Q: What is the target, and where is its site?

A: It is HigA, an HTH-type transcriptional regulator and antitoxin from Bacteroidota, or possibly one domain of it. The site is largely helical, mixing hydrophobic and acidic side chains.

Q: Here is the target: MIQTEKEYKAILHRIEKLLQNPDNIENTEAPDYIELNLSSDLVADYERAEEHYSTILYLCNKLKACTNKLT

And the starting antibody Fv: VH: QVQLVQSGAEVKKPGASVKVSCKASGYSTRNNLSHWVRQAPGQRPEWMGWIYDVVGTAKYSQKFQDRVNLTRDTSASTVFMELINLRFEDTAIYYCIRQSPGFPWGQGTLVTVSS VL: EIVLTQSPLSLPVTLGQPASISCRSSQDLEYSEEYVSFNWFQQRPGQSPRRLIYKTSDRDSGVPDRFSGSGSGTDFTLRISRVEAEDIGVYYCMQWNIDNITFGQGTRLEIK

Co-folded model of the target and the binder:
Amino acid sequence: MIQTEKEYKAILHRIEKLLQNPDNIENTEAPDYIELNLSSDLVADYERAEEHYSTILYLCNKLKACTNKLT
Amino acid sequence: QVQLVQSGAEVKKPGASVKVSCKASGYSTRNNLSHWVRQAPGQRPEWMGWIYDVVGTAKYSQKFQDRVNLTRDTSASTVFMELINLRFEDTAIYYCIRQSPGFPWGQGTLVTVSS
Amino acid sequence: EIVLTQSPLSLPVTLGQPASISCRSSQDLEYSEEYVSFNWFQQRPGQSPRRLIYKTSDRDSGVPDRFSGSGSGTDFTLRISRVEAEDIGVYYCMQWNIDNITFGQGTRLEIK
Repeated sequence: MIQTEKEYKAILHRIEKLLQNPDNIENTEAPDYIELNLSSDLVADYERAEEHYSTILYLCNKLKACTNKLT
Repeated sequence: QVQLVQSGAEVKKPGASVKVSCKASGYSTRNNLSHWVRQAPGQRPEWMGWIYDVVGTAKYSQKFQDRVNLTRDTSASTVFMELINLRFEDTAIYYCIRQSPGFPWGQGTLVTVSS
Repeated sequence: EIVLTQSPLSLPVTLGQPASISCRSSQDLEYSEEYVSFNWFQQRPGQSPRRLIYKTSDRDSGVPDRFSGSGSGTDFTLRISRVEAEDIGVYYCMQWNIDNITFGQGTRLEIK
């Protein structure tokens, strides 16, 4: 699981290097196919978690705005 | 086997833009790379670029890099090719292609640029 | 950048006879520091293209073994050992070098 922005950027850079060889995308028997697939899943999970956090912040700010109007 | 279904034919005027969609169906992994290629009448196919779905990383042919934008909607399993500032010579069939076993092509989308 | 030139552009063949299509690259494809893949495609009348050969000589899934590819450097060849009626169509060579993908102009295979 990616836990830091530094890890995220490192893995993203690795994905971009792996994409330079089309065999890593198409050939399921290639060792780097597995690495590309797992690395891509880690990045997708991290980006989804960051999006979820941003949504929570937006909703918290909206709730604060509603609460202020009631007082 | 993955099947690729593209949006319908379009007629455009010079200077306009076009956005062609390509929806994938069937079994697929998250590891998806899609090419865009066009073929004008009587001409060889021309590669325009590719996009890697998960990250949105794209590479463009030098000929098209100033006029083509590749995007995706991962929730709809769809990739898009947008070509701006259309010219008469952009009249062609535009194909999406998945980098996967069998190298499947979409059915093609005819874009006609006419005044 | 890399230009692929096919010959012949039109190839009439008798059923059951062999056919051979050549593709020449303007640059030596073995000198690249980057990954390079050489491919052959078939486009039957009214259909989207289909990949036959990749990595110079590997047949794609479901491609009959009468199709074979060979070559190196600047010279590449697609061979059909015995032409069948279903082989009518246009054949394209293609090379891939990361973001430098180009096609040949096509060879129309016709039955005499």

How should I read the results?

A: Every structure and binding effect here is computed, not measured. H: and L: mark the binder's heavy and light chains, and unprefixed residues are the target's. Numbering is sequential along each chain. The reference is the best design so far.

Q: Round 1 tries H:Leu33→Tyr, H:Ser100→Lys and H:Pro101→Gly. What happens?

A: H:Leu33 rests on Ile25 and H:Pro101 on Glu26, which H:Ser100 grazes. The predicted effect is strongly negative. No reliable placement emerges, so contacts cannot explain why.

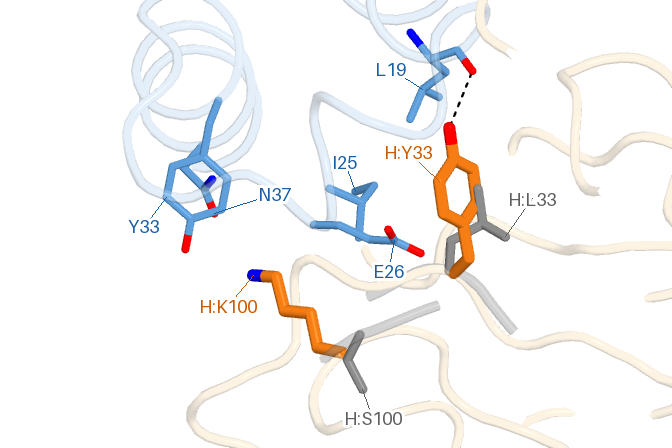
H:Leu33→Tyr and H:Ser100→Lys near Ile25 and Glu26, with old side chains gray, new ones orange and target residues blue. Only one of the repeated predictions is pictured each time, with dashes for its possible hydrogen bonds; the text counts only contacts that most of the models share.

Q: What about H:Val54→Pro with L:Ser37→Tyr?

A: H:Val54 lies against Ser40, while L:Ser37 has no stable partner. The pair is predicted to strengthen binding and becomes the reference. H:Pro54 only brushes the target, but L:Tyr37 and H:Gln99 now meet Pro22. Aromatic rings pack well against proline, which may contribute.

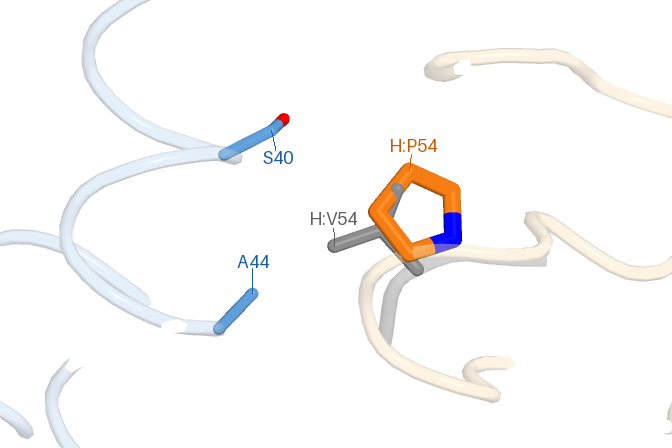
H:Val54→Pro beside Ser40 and Ala44.

Q: And H:Leu33→Trp, H:Tyr52→Phe and H:Ser100→Thr?

A: H:Leu33 touches Ile25 and H:Ser100 skims Glu26. H:Tyr52 contacts Ile15, Leu19 and Leu36 and hydrogen-bonds to Ser40. This is a much poorer predicted binder. H:Trp33 spans Leu19, Pro22 and Ile25, H:Thr100 grazes Ile25, and H:Phe52 loses Ser40. The missing hydroxyl or crowding by tryptophan could be responsible.

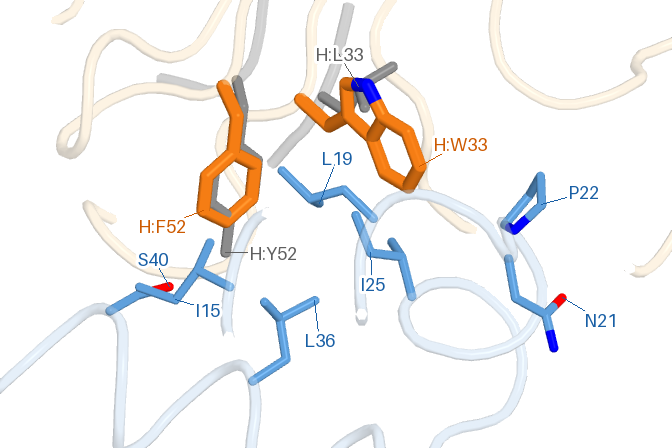
H:Tyr52→Phe and H:Leu33→Trp among Leu19, Pro22, Ile25 and Ser40.

Q: How do H:Arg30→Met and H:Tyr52→Ser fare?

A: H:Arg30 forms a salt bridge with Asp41, and H:Tyr52 covers Ser40 and the patch around Leu19. The mutations are predicted to weaken binding greatly. There is no dependable structure to inspect, though losing both charge and ring is a plausible cause.

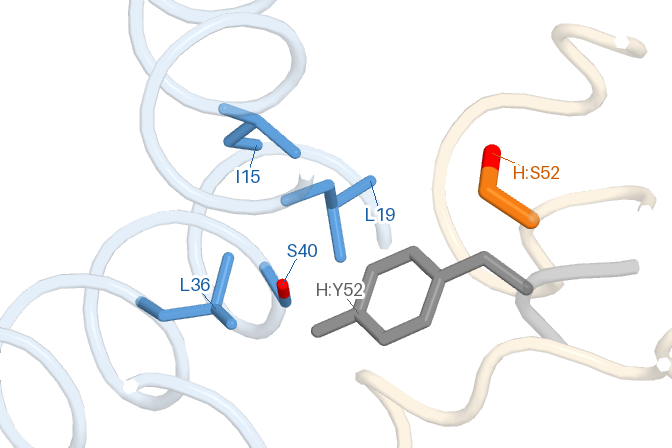
H:Tyr52→Ser with Ile15, Leu19, Leu36 and Ser40.

Q: What of H:Tyr52→Val and H:Pro101→Lys in round 5?

A: The tyrosine occupies that same patch, and the proline sits against Glu26. The predicted effect is large and negative. H:Val52 retains only Leu19, and H:Lys101 hardly reaches Glu26. Lost packing probably outweighs new contacts in CDR-H1.

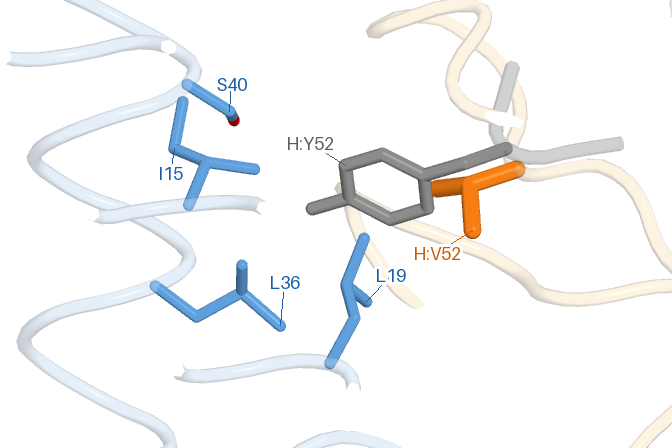
H:Tyr52→Val facing Ile15, Leu19, Leu36 and Ser40.

Q: What comes of H:Asn31→Gly, H:Gly56→Asn and L:Tyr35→Pro?

A: H:Asn31 hydrogen-bonds to Asn37 and Asp41, H:Gly56 has no lasting contact, and L:Tyr35 leans on Asn21. The predicted effect is positive, making this the reference. Backbone hydrogen bonds link H:Gly31 with Asn37 and H:Asn56 with Glu47, while L:Pro35 skims Asn21. H:Thr57 gains a hydrogen bond to Glu16 and H:Pro54 meets Ala44, although H:Tyr52 leaves Ile15 and Leu36. CDR-H2 may be settling more favorably, but no single mutation can take the credit.

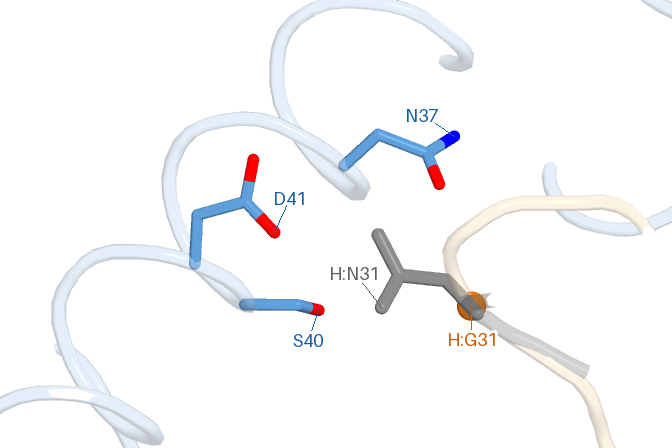
H:Asn31→Gly near Asn37, Ser40 and Asp41.

Q: And H:Val55→Ile with L:Asp99→Asn?

A: H:Val55 touches Ser40 and Val43, and L:Asp99 has no regular partner. Predicted binding is about the same, so the reference stays. H:Ile55 adds Ile15 and Ala44, and L:Asn99 remains unengaged. H:Thr57 loses its bond to Glu16, perhaps offsetting the extra packing.

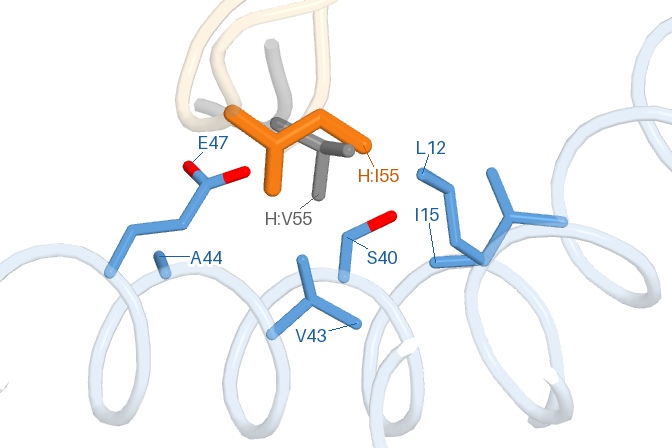
H:Val55→Ile among Ile15, Ser40, Val43 and Ala44.

Q: Round 8 combines H:Pro54→Trp, H:Gln99→Tyr and H:Ser100→His. With what result?

A: H:Pro54 rests on Ser40 and Ala44. H:Gln99 contacts Ile25 and hydrogen-bonds to Glu26, which H:Ser100 brushes. The variant is a poorer predicted binder. H:Trp54 covers Asn37, Ser40 and Asp41, H:Tyr99 meets Pro22 and Ile25, and H:His100 finds no partner. The rings apparently fail to make up for lost hydrogen bonds to Glu26 and Asn37.

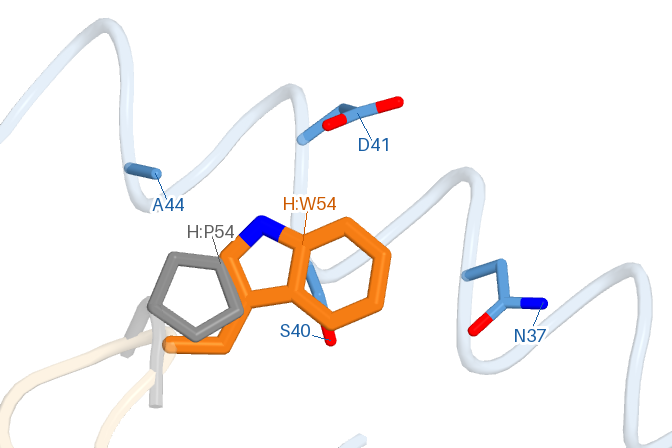
H:Pro54→Trp with Asn37, Ser40, Asp41 and Ala44.

Q: What if H:Asp53→Pro accompanies H:Val55→Ile?

A: The aspartate makes no consistent contact, and the valine touches Ser40 and Val43. The predicted effect is neutral. H:Pro53 stays unengaged and H:Ile55 again reaches Ile15, but H:Trp50 loses Leu19 and H:Gly31 its bond to Asn37. Gains and losses may cancel.

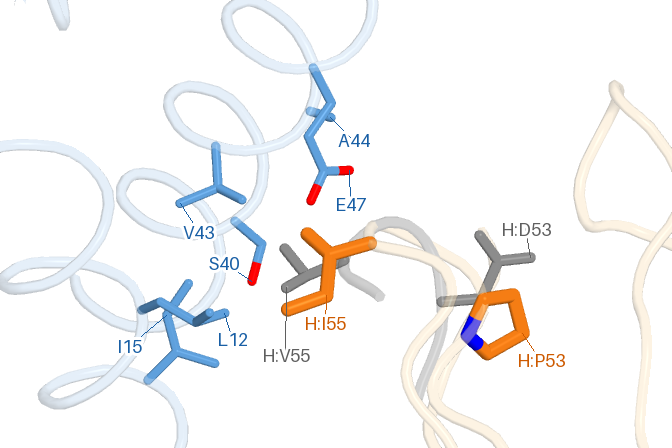
H:Val55→Ile and H:Asp53→Pro, shown with Ile15, Ser40 and Val43.

Q: How about H:Gln99→Lys and L:Trp96→Val?

A: H:Gln99 engages Ile25 and Glu26, while L:Trp96 lies against Pro22. Together they are predicted to weaken binding sharply. H:Lys99 contacts Pro22 and Ile25 and bonds to Leu19's backbone instead of Glu26. L:Val96 loses touch with the target. Removing the ring, the Glu26 bond or both probably matters.

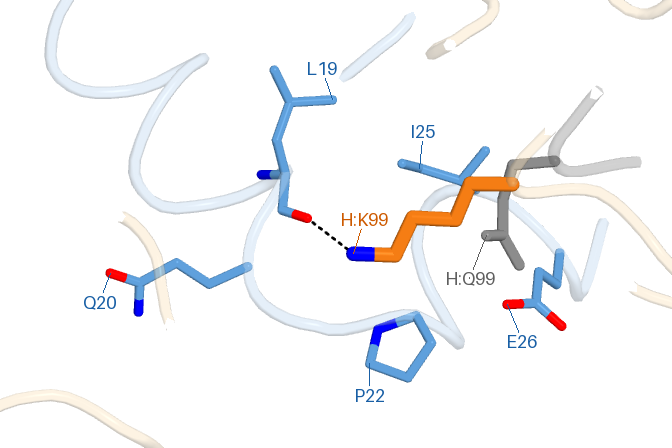
H:Gln99→Lys near Leu19, Pro22, Ile25 and Glu26.

Q: What do H:Tyr52→Asn and L:Lys55→His do in round 11?

A: H:Tyr52 now contacts Leu19 and Ser40, and L:Lys55 forms a salt bridge with Asp23. Predicted binding is essentially unchanged. H:Asn52 merely grazes Leu19, and H:Leu33 gains contact with it, while L:His55 touches Asp23 without the bridge. The contacts do not readily explain this tolerance. Perhaps the tyrosine matters less since leaving Ile15 and Leu36.

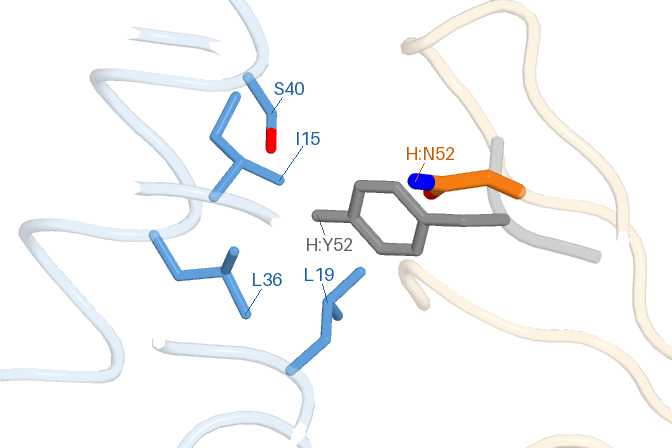
H:Tyr52→Asn beside Ile15, Leu19, Leu36 and Ser40.

Q: And H:Val55→Asn, L:Pro35→Thr and L:Ile98→Asn?

A: The valine sits on Ser40 and Val43, the proline skims Asn21, and the isoleucine meets Gln20. Here the predicted effect is negative. H:Asn55 keeps only Val43, L:Thr35 disengages, and L:Asn98 scarcely reaches Gln20. Polar replacements likely pack less well at these spots.

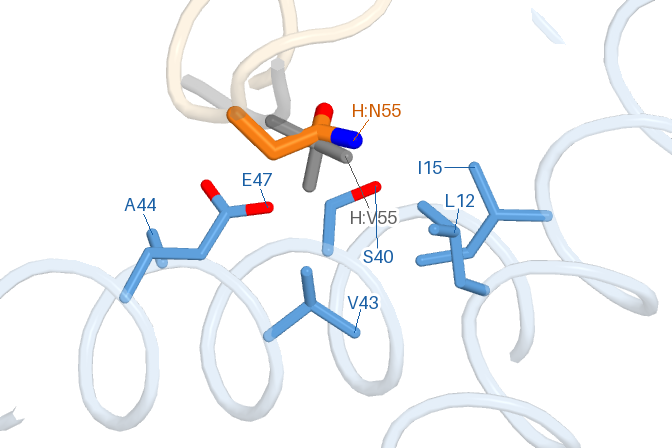
H:Val55→Asn near Ser40 and Val43.

Q: What follows from H:Val55→Ile, H:Thr57→Leu and L:Glu30→Asp?

A: H:Val55 contacts Ser40 and Val43, H:Thr57 bonds to Glu16, and L:Glu30 lacks a stable partner. The prediction is about level with the reference. H:Ile55 adds Ile15 and Ala44, H:Leu57 lies against Leu12 and Glu16, and L:Asp30 stays free. Hydrophobic contact may compensate for the lost hydrogen bond.

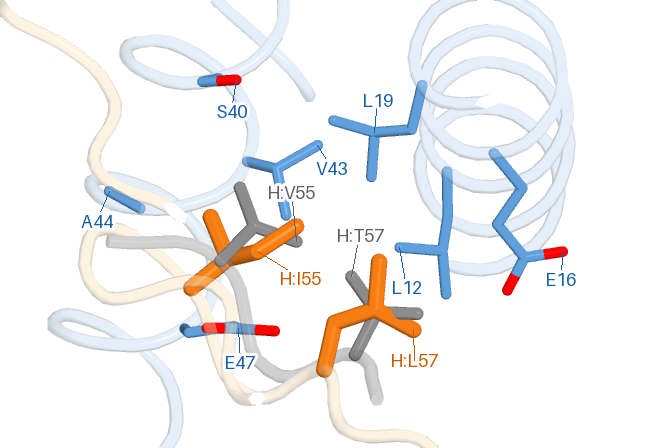
H:Val55→Ile and H:Thr57→Leu with Leu12, Glu16, Val43 and Ala44.

Q: Round 14 brings H:Arg30→Ser, H:Leu33→Ile and H:Pro54→Asp. What happens?

A: The arginine pairs with Asp41, the leucine touches Ile25, and the proline covers Ser40 and Ala44. This set is predicted to weaken binding. H:Ser30 bonds to Asn37, H:Ile33 adds Leu19, and H:Asp54 sits near Asp41. Trading attraction to Asp41 for repulsion is a likely cause.

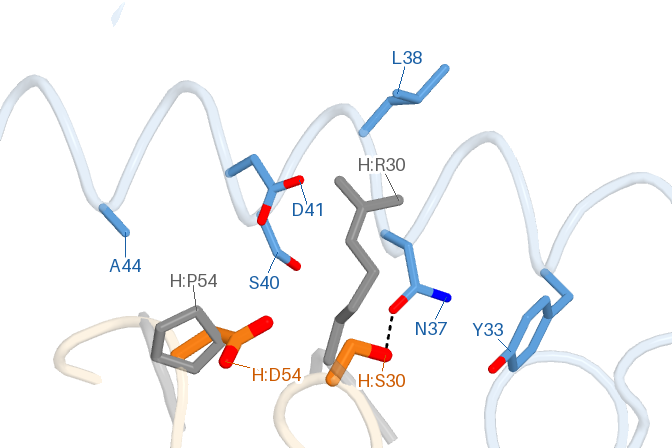
H:Pro54→Asp and H:Arg30→Ser around Asn37, Ser40 and Asp41.

Q: And H:Leu33→Phe with L:Ile98→Val?

A: The original residues contact Ile25 and Gln20, respectively. The result is a poorer predicted binder. Both contacts persist and H:Phe33 adds Leu19, so the contacts offer no clear explanation.

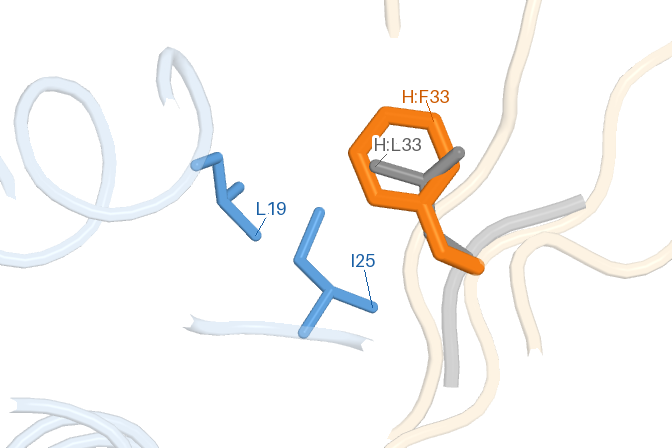
H:Leu33→Phe beside Leu19 and Ile25.

Q: Which design is best overall?

A: The round 6 design, carrying H:Asn31→Gly, H:Val54→Pro, H:Gly56→Asn, L:Tyr35→Pro and L:Ser37→Tyr. It is a far better predicted binder than the start, with moderate confidence in its modelled interface.

Its sequence is: VH: QVQLVQSGAEVKKPGASVKVSCKASGYSTRGNLSHWVRQAPGQRPEWMGWIYDPVNTAKYSQKFQDRVNLTRDTSASTVFMELINLRFEDTAIYYCIRQSPGFPWGQGTLVTVSS VL: EIVLTQSPLSLPVTLGQPASISCRSSQDLEYSEEPVYFNWFQQRPGQSPRRLIYKTSDRDSGVPDRFSGSGSGTDFTLRISRVEAEDIGVYYCMQWNIDNITFGQGTRLEIK

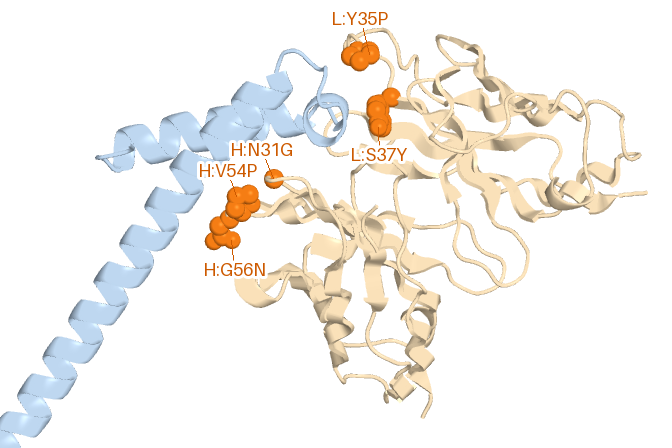
The final complex, with the target pale blue, the binder pale orange and side chains that differ from the start as orange spheres.

Q: What does this target want from a binder?

A: The predictions favor aromatic L:Tyr37 and L:Trp96 against Pro22, H:Trp50 on Leu19, and aliphatic side chains at H:33, H:55 and L:98, facing Ile25, Val43 and Gln20. The acidic residues suit positive or hydrogen-bonding partners: H:Arg30 for Asp41, and L:Arg51 and H:Gln99 for Glu26. H:Gly31 and H:Asn56 take part in backbone hydrogen bonds, and compact H:Pro54 fits against Ser40 and Ala44. Tyrosine is the safest choice at H:52, though asparagine is tolerated in one later combination.

Because mutations come in groups, the cautions are inferences. The predictions discourage replacing H:Leu33, putting an acidic or bulky residue at H:54, making H:55 and L:98 polar, and giving up H:Gln99 or the L:Trp96 ring. Extra packing alone does not reliably improve predicted binding.